Side-chain replacements in an antibody Fv against a PemK/MazF family toxin

A phenylalanine in a short helix is the most distinctive residue of this site, a greasy spot with several lysines and histidines around it. The target is a type II toxin-antitoxin system PemK/MazF family toxin from Agaricineae, possibly just one domain of it. Every structure and binding outcome here was computed by a model, and none was measured.

Target sequence: MDATHLSQVRIGYVMMAKPKHFEPRPPNSTTIGQHPVVVLTGPDADGKVRVASMSHRHPDNPPQRAASYYNLPVDPVKGEGTISIGTPKIIHFSLLKPTNPQTMMSGQDFARLKADILQHHPGCL

Starting Fv: VH: EVKLLESGGGLVQPGGSLKLSCAASGFIFKFYLMNWVRQAPGKGLEWIGEIDPEGKETNYTPSLKDKFIISRDNAKNTLYLQMIKVRSEDTALYYCVRFVPFSGEKDSWGQGTLVTVSA VL: QAVVTQESALTTSPGETVTLTCRSSTGAVTEDFDANWVQEKPDHLFTGLIGGLNIRQPGVPARFSGSLIGDKAALTITGAQTEDEAIYFCALDLGDEIVFGGGTKLTVL

Predicted structure:
């Protein structure tokens, strides 16, 4: 059993995702590469999780909030990014990659993020 | 131990069809995106395409998407590559690949199965 | 179609530092690219070295590192060893497709 992979996908963790793997799949012209996301839910029966996407260049899924608002890491090269508090993206858990170093939001910051998402989209989690 | 074993290669005439198989073991196959990669004799590697864990979405190198069909059978832990109307330039070793840069896991490559397209 | 370009051949000596590069025809490689490096040794033995631009895979010696240099992905071998003589492929995820470079033959003399 691949318990190591499943154990790395945890609520409140910052992970890397390729936007081409989101449901629905975005247009290729708007998303290339890999981007950090925050894991919002555990896997459902189909292995799907909901995530909040982060971006520096092509923010989508408004509204957006500065990453520092939730004390999320700032990339030392690219600087301040944003995190979407809009409708969460859906992705299969096996398509998420750990960050290096591995990063988890504090419980307080995650609760604030989750509350803000639910305020804009009640029942989305 | 992760193992990937390709089969179904062999000699095929131009215009023919061939279906390659990759038997997977040592991991929960249905949790992983899988890939096909080929290497023509004396040439580099060419990515053919990928298939998502559920088998619902495929992506292909654009020039190859009408030549190959990737599918999977998660109940049999098997990945497939259907080759359509093969040409001499399709002569290559065909590899089943799991690319997994997760902590504690690494890429897995099969040994390859040789397809030779010759009249 | 996108082309990924690598040096065709490089020669180094044991103990030297050597850097292999990987360039995309579609534009600059940036920090958010998923760039991968794979080593090929005789009888088609493929070993993944680097994924996600700069993440070393388990069991890969610390002398291998991935980075961004200017607008190219790079693989650096710090203190090359004779067993590092191999062909090194980069692969870039360009969204719709993954594209391998032509490979760099590294000779260690």

Numbering is sequential along each chain. Antibody residues are marked heavy or light, and all others belong to the target. Each step was built on and compared with the baseline, the best design up to then.

Step 1 was heavy F27H + heavy N59Q. Heavy Phe27 had no steady target contact, and heavy Asn59 hydrogen-bonded to Arg25. The pair was predicted to be tolerated. The histidine only grazed Asp2 and the glutamine Arg25, so that hydrogen bond seemed dispensable.

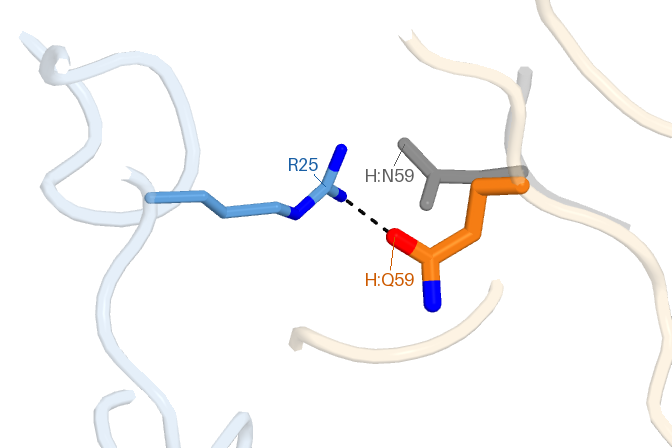
Heavy N59Q beside Arg25, with the old side chain gray, the new one orange and target residues blue. Each close-up shows one of several predicted models, with close polar atoms joined by dashes; a bond that most other predictions lack is treated as absent in the text.

Step 2 tried heavy E105R + light F33R. Heavy Glu105 sat near the like-charged Asp2, while light Phe33 brushed Gly33 and Gln34. Predicted affinity was about the same. Heavy Arg105 formed a salt bridge with Asp2, and light Arg33 bonded to the Thr31 backbone. Packing lost on His21 and Lys18 may have offset these gains.

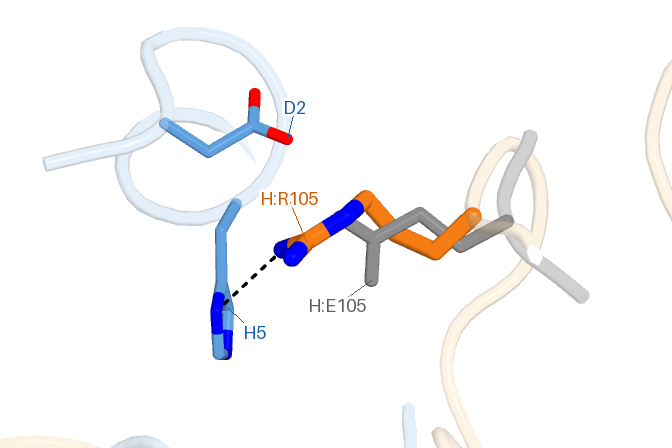
Heavy E105R with Asp2 and His5.

Step 3 combined heavy E54D + light D93E. Heavy Glu54 paired with Lys48 but lay near the acidic Glu23 and Asp46, and light Asp93 bridged Lys18 and Lys20. Predicted affinity was higher, and both replacements entered the baseline. Light Glu93 held the same lysines. Heavy Asp54 kept Lys48, packed on His92 and no longer crowded Asp46, while heavy Phe31 gained packing on Asp46 and Gly47. The shorter acid plausibly eased repulsion, though it was not tested alone.

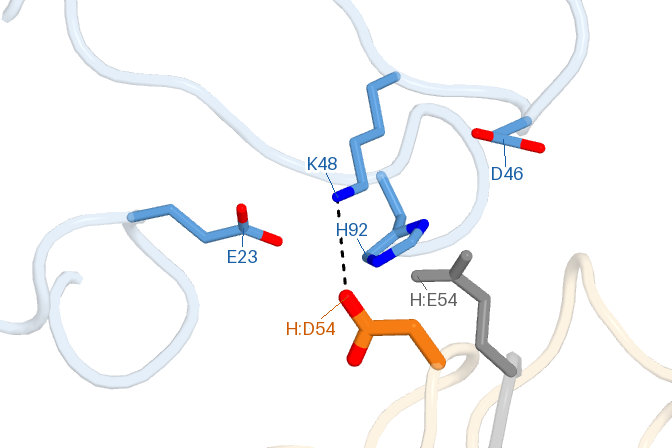
Heavy E54D among Glu23, Asp46, Lys48 and His92.

In step 4, heavy D54E + light E31D altered the aspartate against Lys48 and His92 and a glutamate that skimmed Gln34. This was predicted to be damaging. Light Asp31 still only skimmed Gln34, whereas heavy Glu54 kept the salt bridge but left His92, again hinting that the shorter acid fitted better.

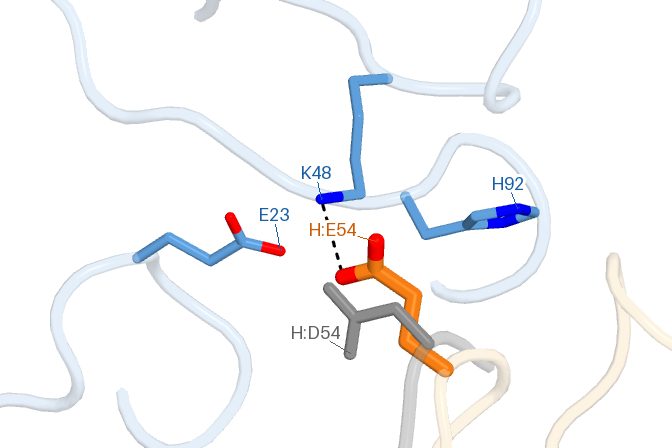
Heavy D54E with Glu23, Lys48 and His92.

Step 5 was heavy P101L + heavy F102L + light E31D. Heavy Pro101 rested on Lys97, heavy Phe102 on His5, Gln8, Val9, Ser94 and Pro98, and light Glu31 grazed Gln34. The set was predicted to be advantageous and was carried forward. Heavy Leu101 reached Leu95, heavy Leu102 kept those contacts except Ser94, and the light Asp31 backbone bonded to Gln34. Leucines may suit this partly nonpolar patch, but the credit could not be divided.

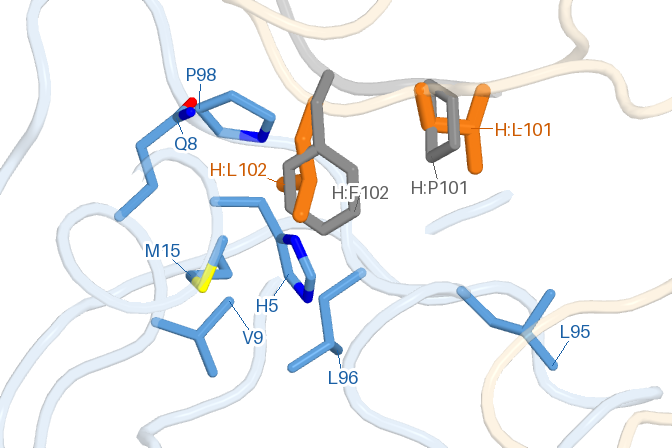
Heavy F102L + heavy P101L near His5, Gln8, Val9, Leu95 and Pro98.

Step 6 introduced heavy F31L + heavy D54N. Heavy Phe31 lay against Asp46, Gly47 and Phe93, and heavy Asp54 against Lys48 and His92. Predicted affinity was far lower, and the model could not place the antibody reliably. Losing the aromatic ring, the charge or both could have been responsible.

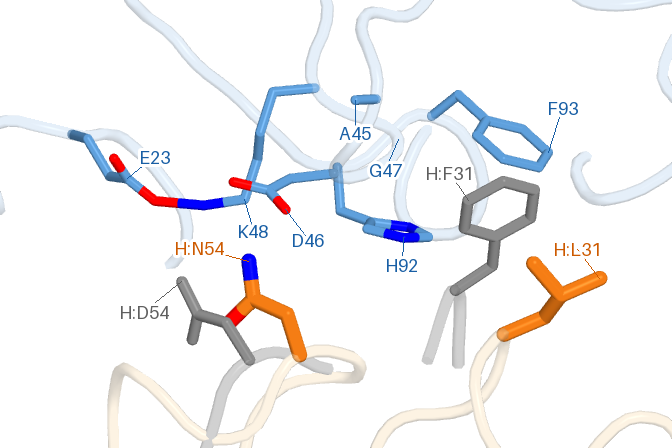
Heavy F31L + heavy D54N near Asp46, Gly47, Lys48, His92 and Phe93.

Step 7 paired heavy L102E + light D31Y. The leucine packed on His5, Gln8, Val9 and Pro98, and the aspartate's backbone bonded to Gln34. The pair was predicted to be severely damaging, leaving no trustworthy binding geometry. Burying a carboxylate beside valine and proline would be costly, although the bulky tyrosine may have contributed.

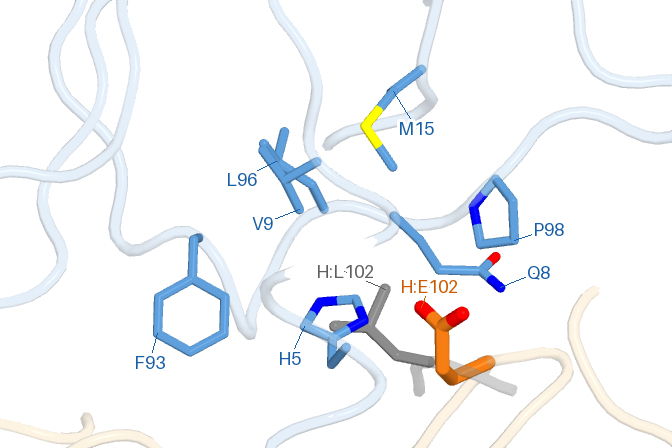
Heavy L102E with His5, Gln8, Val9 and Pro98.

For step 8, heavy F31W + light E93D changed the ring on Asp46, Gly47 and Phe93 and the acid between Lys18 and Lys20. Predicted affinity hardly moved. The tryptophan kept those contacts and added Met1 and the Ala45 backbone, while the aspartate retained both salt bridges. There appeared to be room for a larger ring and for either acid.

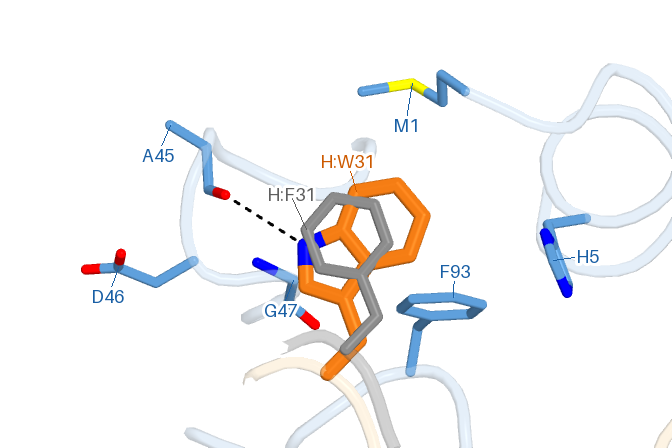
Heavy F31W with Met1, Ala45, Asp46, Gly47 and Phe93.

Step 9 was heavy G104D + light D34W. Heavy Gly104 hardly reached Thr4, and light Asp34 bridged Lys18 and Lys97 and bonded to Gln34. Together they were predicted to be tolerated. The new aspartate made only glancing contacts, but the tryptophan covered Met16, Ala17, Lys18, Gln34 and Lys97. Broad packing perhaps made up for the lost salt bridges.

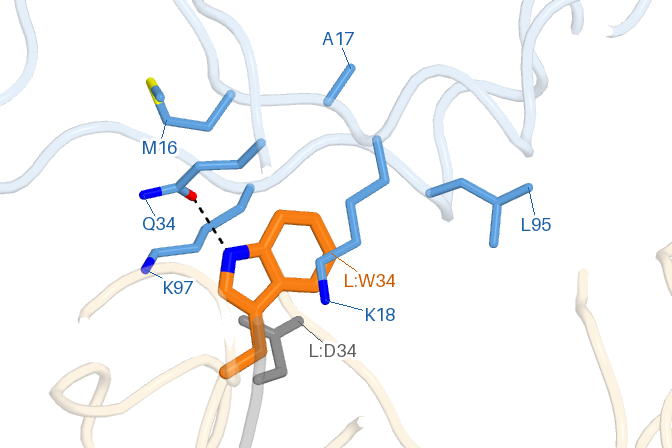
Light D34W with Met16, Ala17, Lys18, Gln34 and Lys97.

Step 10 brought heavy L101M + light G95D. The leucine packed on Leu95, and the glycine's backbone bonded to Lys20. Predicted affinity was much lower. The methionine traded Leu95 for Lys97, and the aspartate lost the backbone bond without forming a salt bridge. Either loss could have mattered, and that loop may need glycine's flexibility.

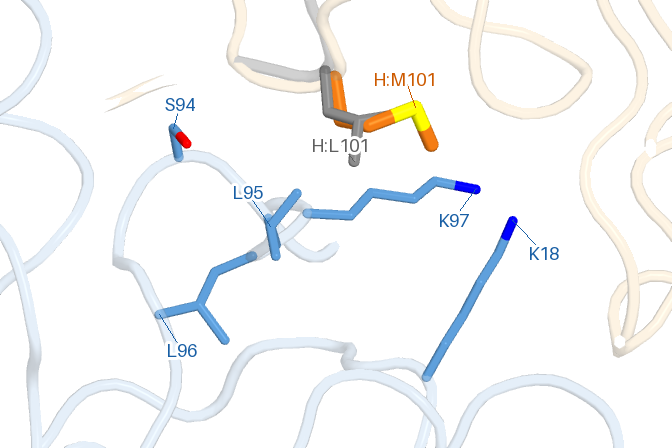
Heavy L101M near Leu95 and Lys97.

Step 11, heavy P53H + heavy L101P, replaced the residues resting on His92 and Leu95, respectively. It was predicted to be highly damaging, and no dependable complex emerged. Earlier designs had docked with heavy Pro101, so the histidine, or the proline beside its newer leucine neighbor, may have been the difficulty.

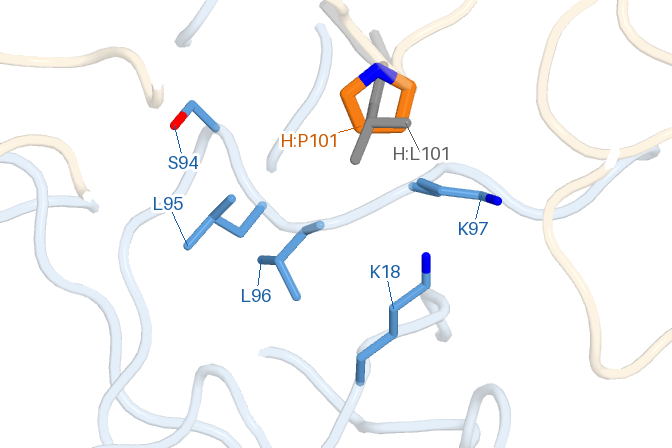
Heavy L101P near Leu95 and Lys97.

Step 12 combined heavy F27L + heavy Y32F + heavy L102R. Heavy Phe27 made no lasting contact, heavy Tyr32 hydrogen-bonded to Asp2 and His5, and heavy Leu102 lay on His5, Gln8, Val9 and Pro98. Predicted affinity was sharply lower. Heavy Leu27 stayed off the target, and heavy Phe32, lacking the hydroxyl, lost both bonds. The arginine bonded to His5 and the Ser94 backbone but left Gln8 and Val9. As in step 7, charge seemed a poor fit there, though other replacements clouded the inference.

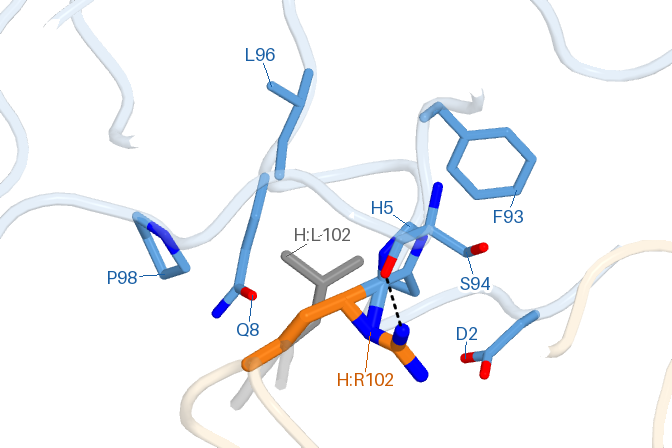
Heavy L102R with His5, Gln8, Ser94 and Pro98.

In step 13, heavy F27V + light G52D changed that same noncontacting phenylalanine and a glycine whose backbone bonded to Lys97. The result was predicted to be strongly damaging. The valine made no steady contact, while the aspartate gained a Lys97 salt bridge and a bond to Gln34. Those contacts did not explain the drop, but heavy Phe31 lost Asp46 and Gly47. A ring at heavy 27 may support that loop, since histidine had been tolerated.

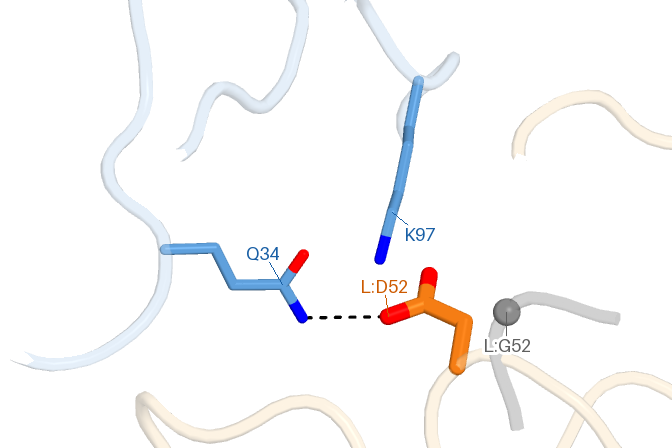
Light G52D with Gln34 and Lys97.

Step 14 tested heavy L101M + light D31N, at the leucine on Leu95 and the aspartate bonded to Gln34. Predicted affinity was lower. The asparagine kept the backbone bond, but the methionine again left Leu95, this time only brushing nearby residues. Branched leucine probably filled that spot better.

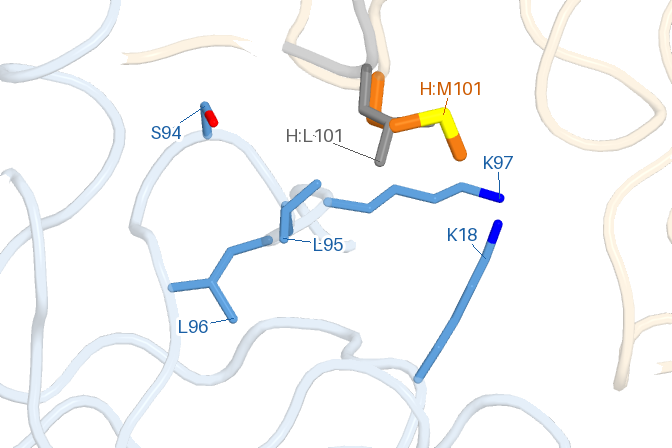
Heavy L101M with Lys18, Leu95, Leu96 and Lys97.

Step 15 was heavy P53F + light F33D, where the proline touched His92 and the phenylalanine Gly33. Predicted affinity was essentially unchanged. Heavy Phe53 spanned His92 and Leu95, light Asp33 lost steady contact, and heavy Asp54 let go of Lys48 and His92. The added packing may have balanced those losses.

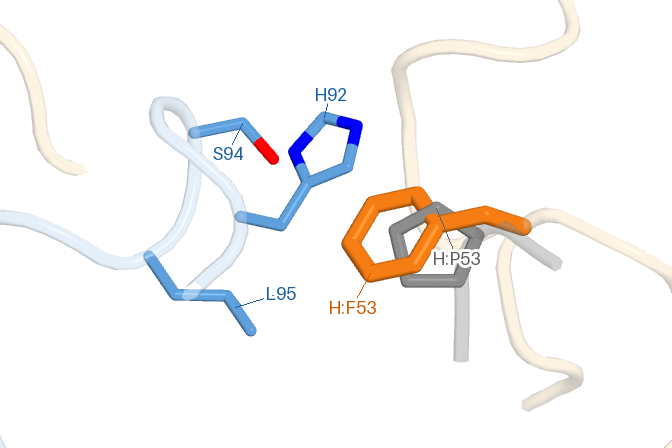
Heavy P53F with His92, Ser94 and Leu95.

Step 16 applied heavy E105S + light D34H + light D96Q. Heavy Glu105 bonded to His5, light Asp34 paired with Lys18 and Lys97, and light Asp96 with Arg25. The trio was predicted to be very damaging, and its placement was uncertain. Removing several acids at once from a binder facing so much positive charge was a plausible cause.

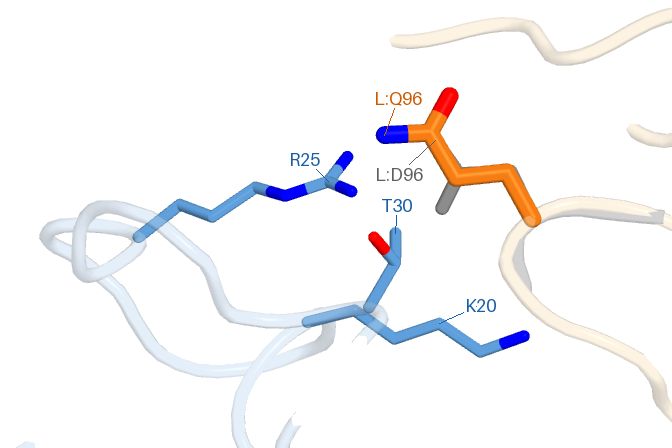
Light D96Q near Lys20, Arg25 and Thr30, with the variant laid onto the earlier design's pose.

Step 17 joined heavy T58I + heavy G104L. The threonine had no steady contact, and the glycine just brushed Thr4. Predicted affinity was higher, and both were kept. The isoleucine stayed off the target, while the leucine packed on Gln8 and bonded to it through its backbone. That contact was the likelier reason, though an indirect effect of the isoleucine remained possible.

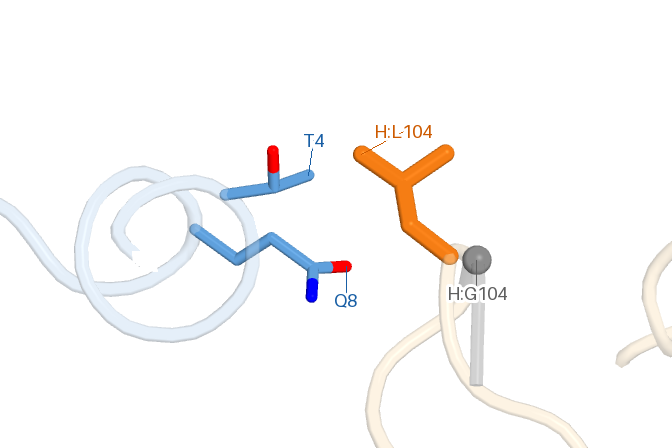
Heavy G104L with Thr4 and Gln8.

The best design overall came from step 17 and carried heavy E54D + T58I + P101L + F102L + G104L with light E31D + D93E. Its interface was modelled confidently, and its predicted affinity was far higher than at the start.

Final Fv: VH: EVKLLESGGGLVQPGGSLKLSCAASGFIFKFYLMNWVRQAPGKGLEWIGEIDPDGKEINYTPSLKDKFIISRDNAKNTLYLQMIKVRSEDTALYYCVRFVLLSLEKDSWGQGTLVTVSA VL: QAVVTQESALTTSPGETVTLTCRSSTGAVTDDFDANWVQEKPDHLFTGLIGGLNIRQPGVPARFSGSLIGDKAALTITGAQTEDEAIYFCALELGDEIVFGGGTKLTVL

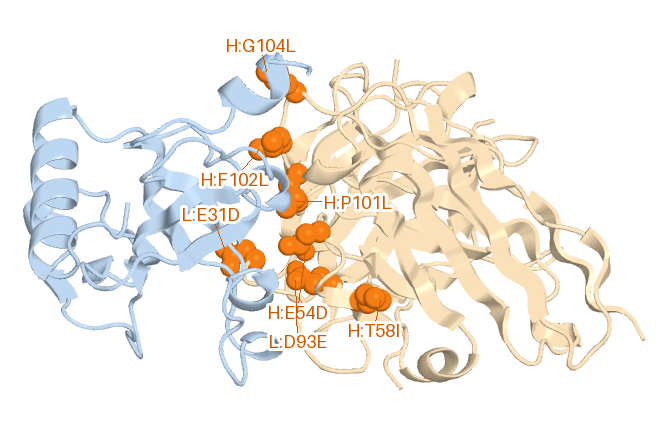
The whole final complex, with the target pale blue, the binder pale orange and side chains that differ from the start as orange spheres.

For this target, the predictions favored leucines at heavy 101, 102 and 104 against Leu95, Val9 and Gln8, an aromatic ring at heavy 31 against Phe93, and a short acid at heavy 54 by Lys48 and His92. They also favored acids at light 34, 93 and 96 facing Lys18, Lys20, Lys97 and Arg25, although tryptophan could stand in at light 34. Within the limits of grouped replacements, they argued against charge at heavy 102, methionine at heavy 101, aliphatic residues at heavy 27, aspartate in place of light Gly52 or Gly95, and stripping several acids together. A new salt bridge was no guarantee of higher predicted affinity.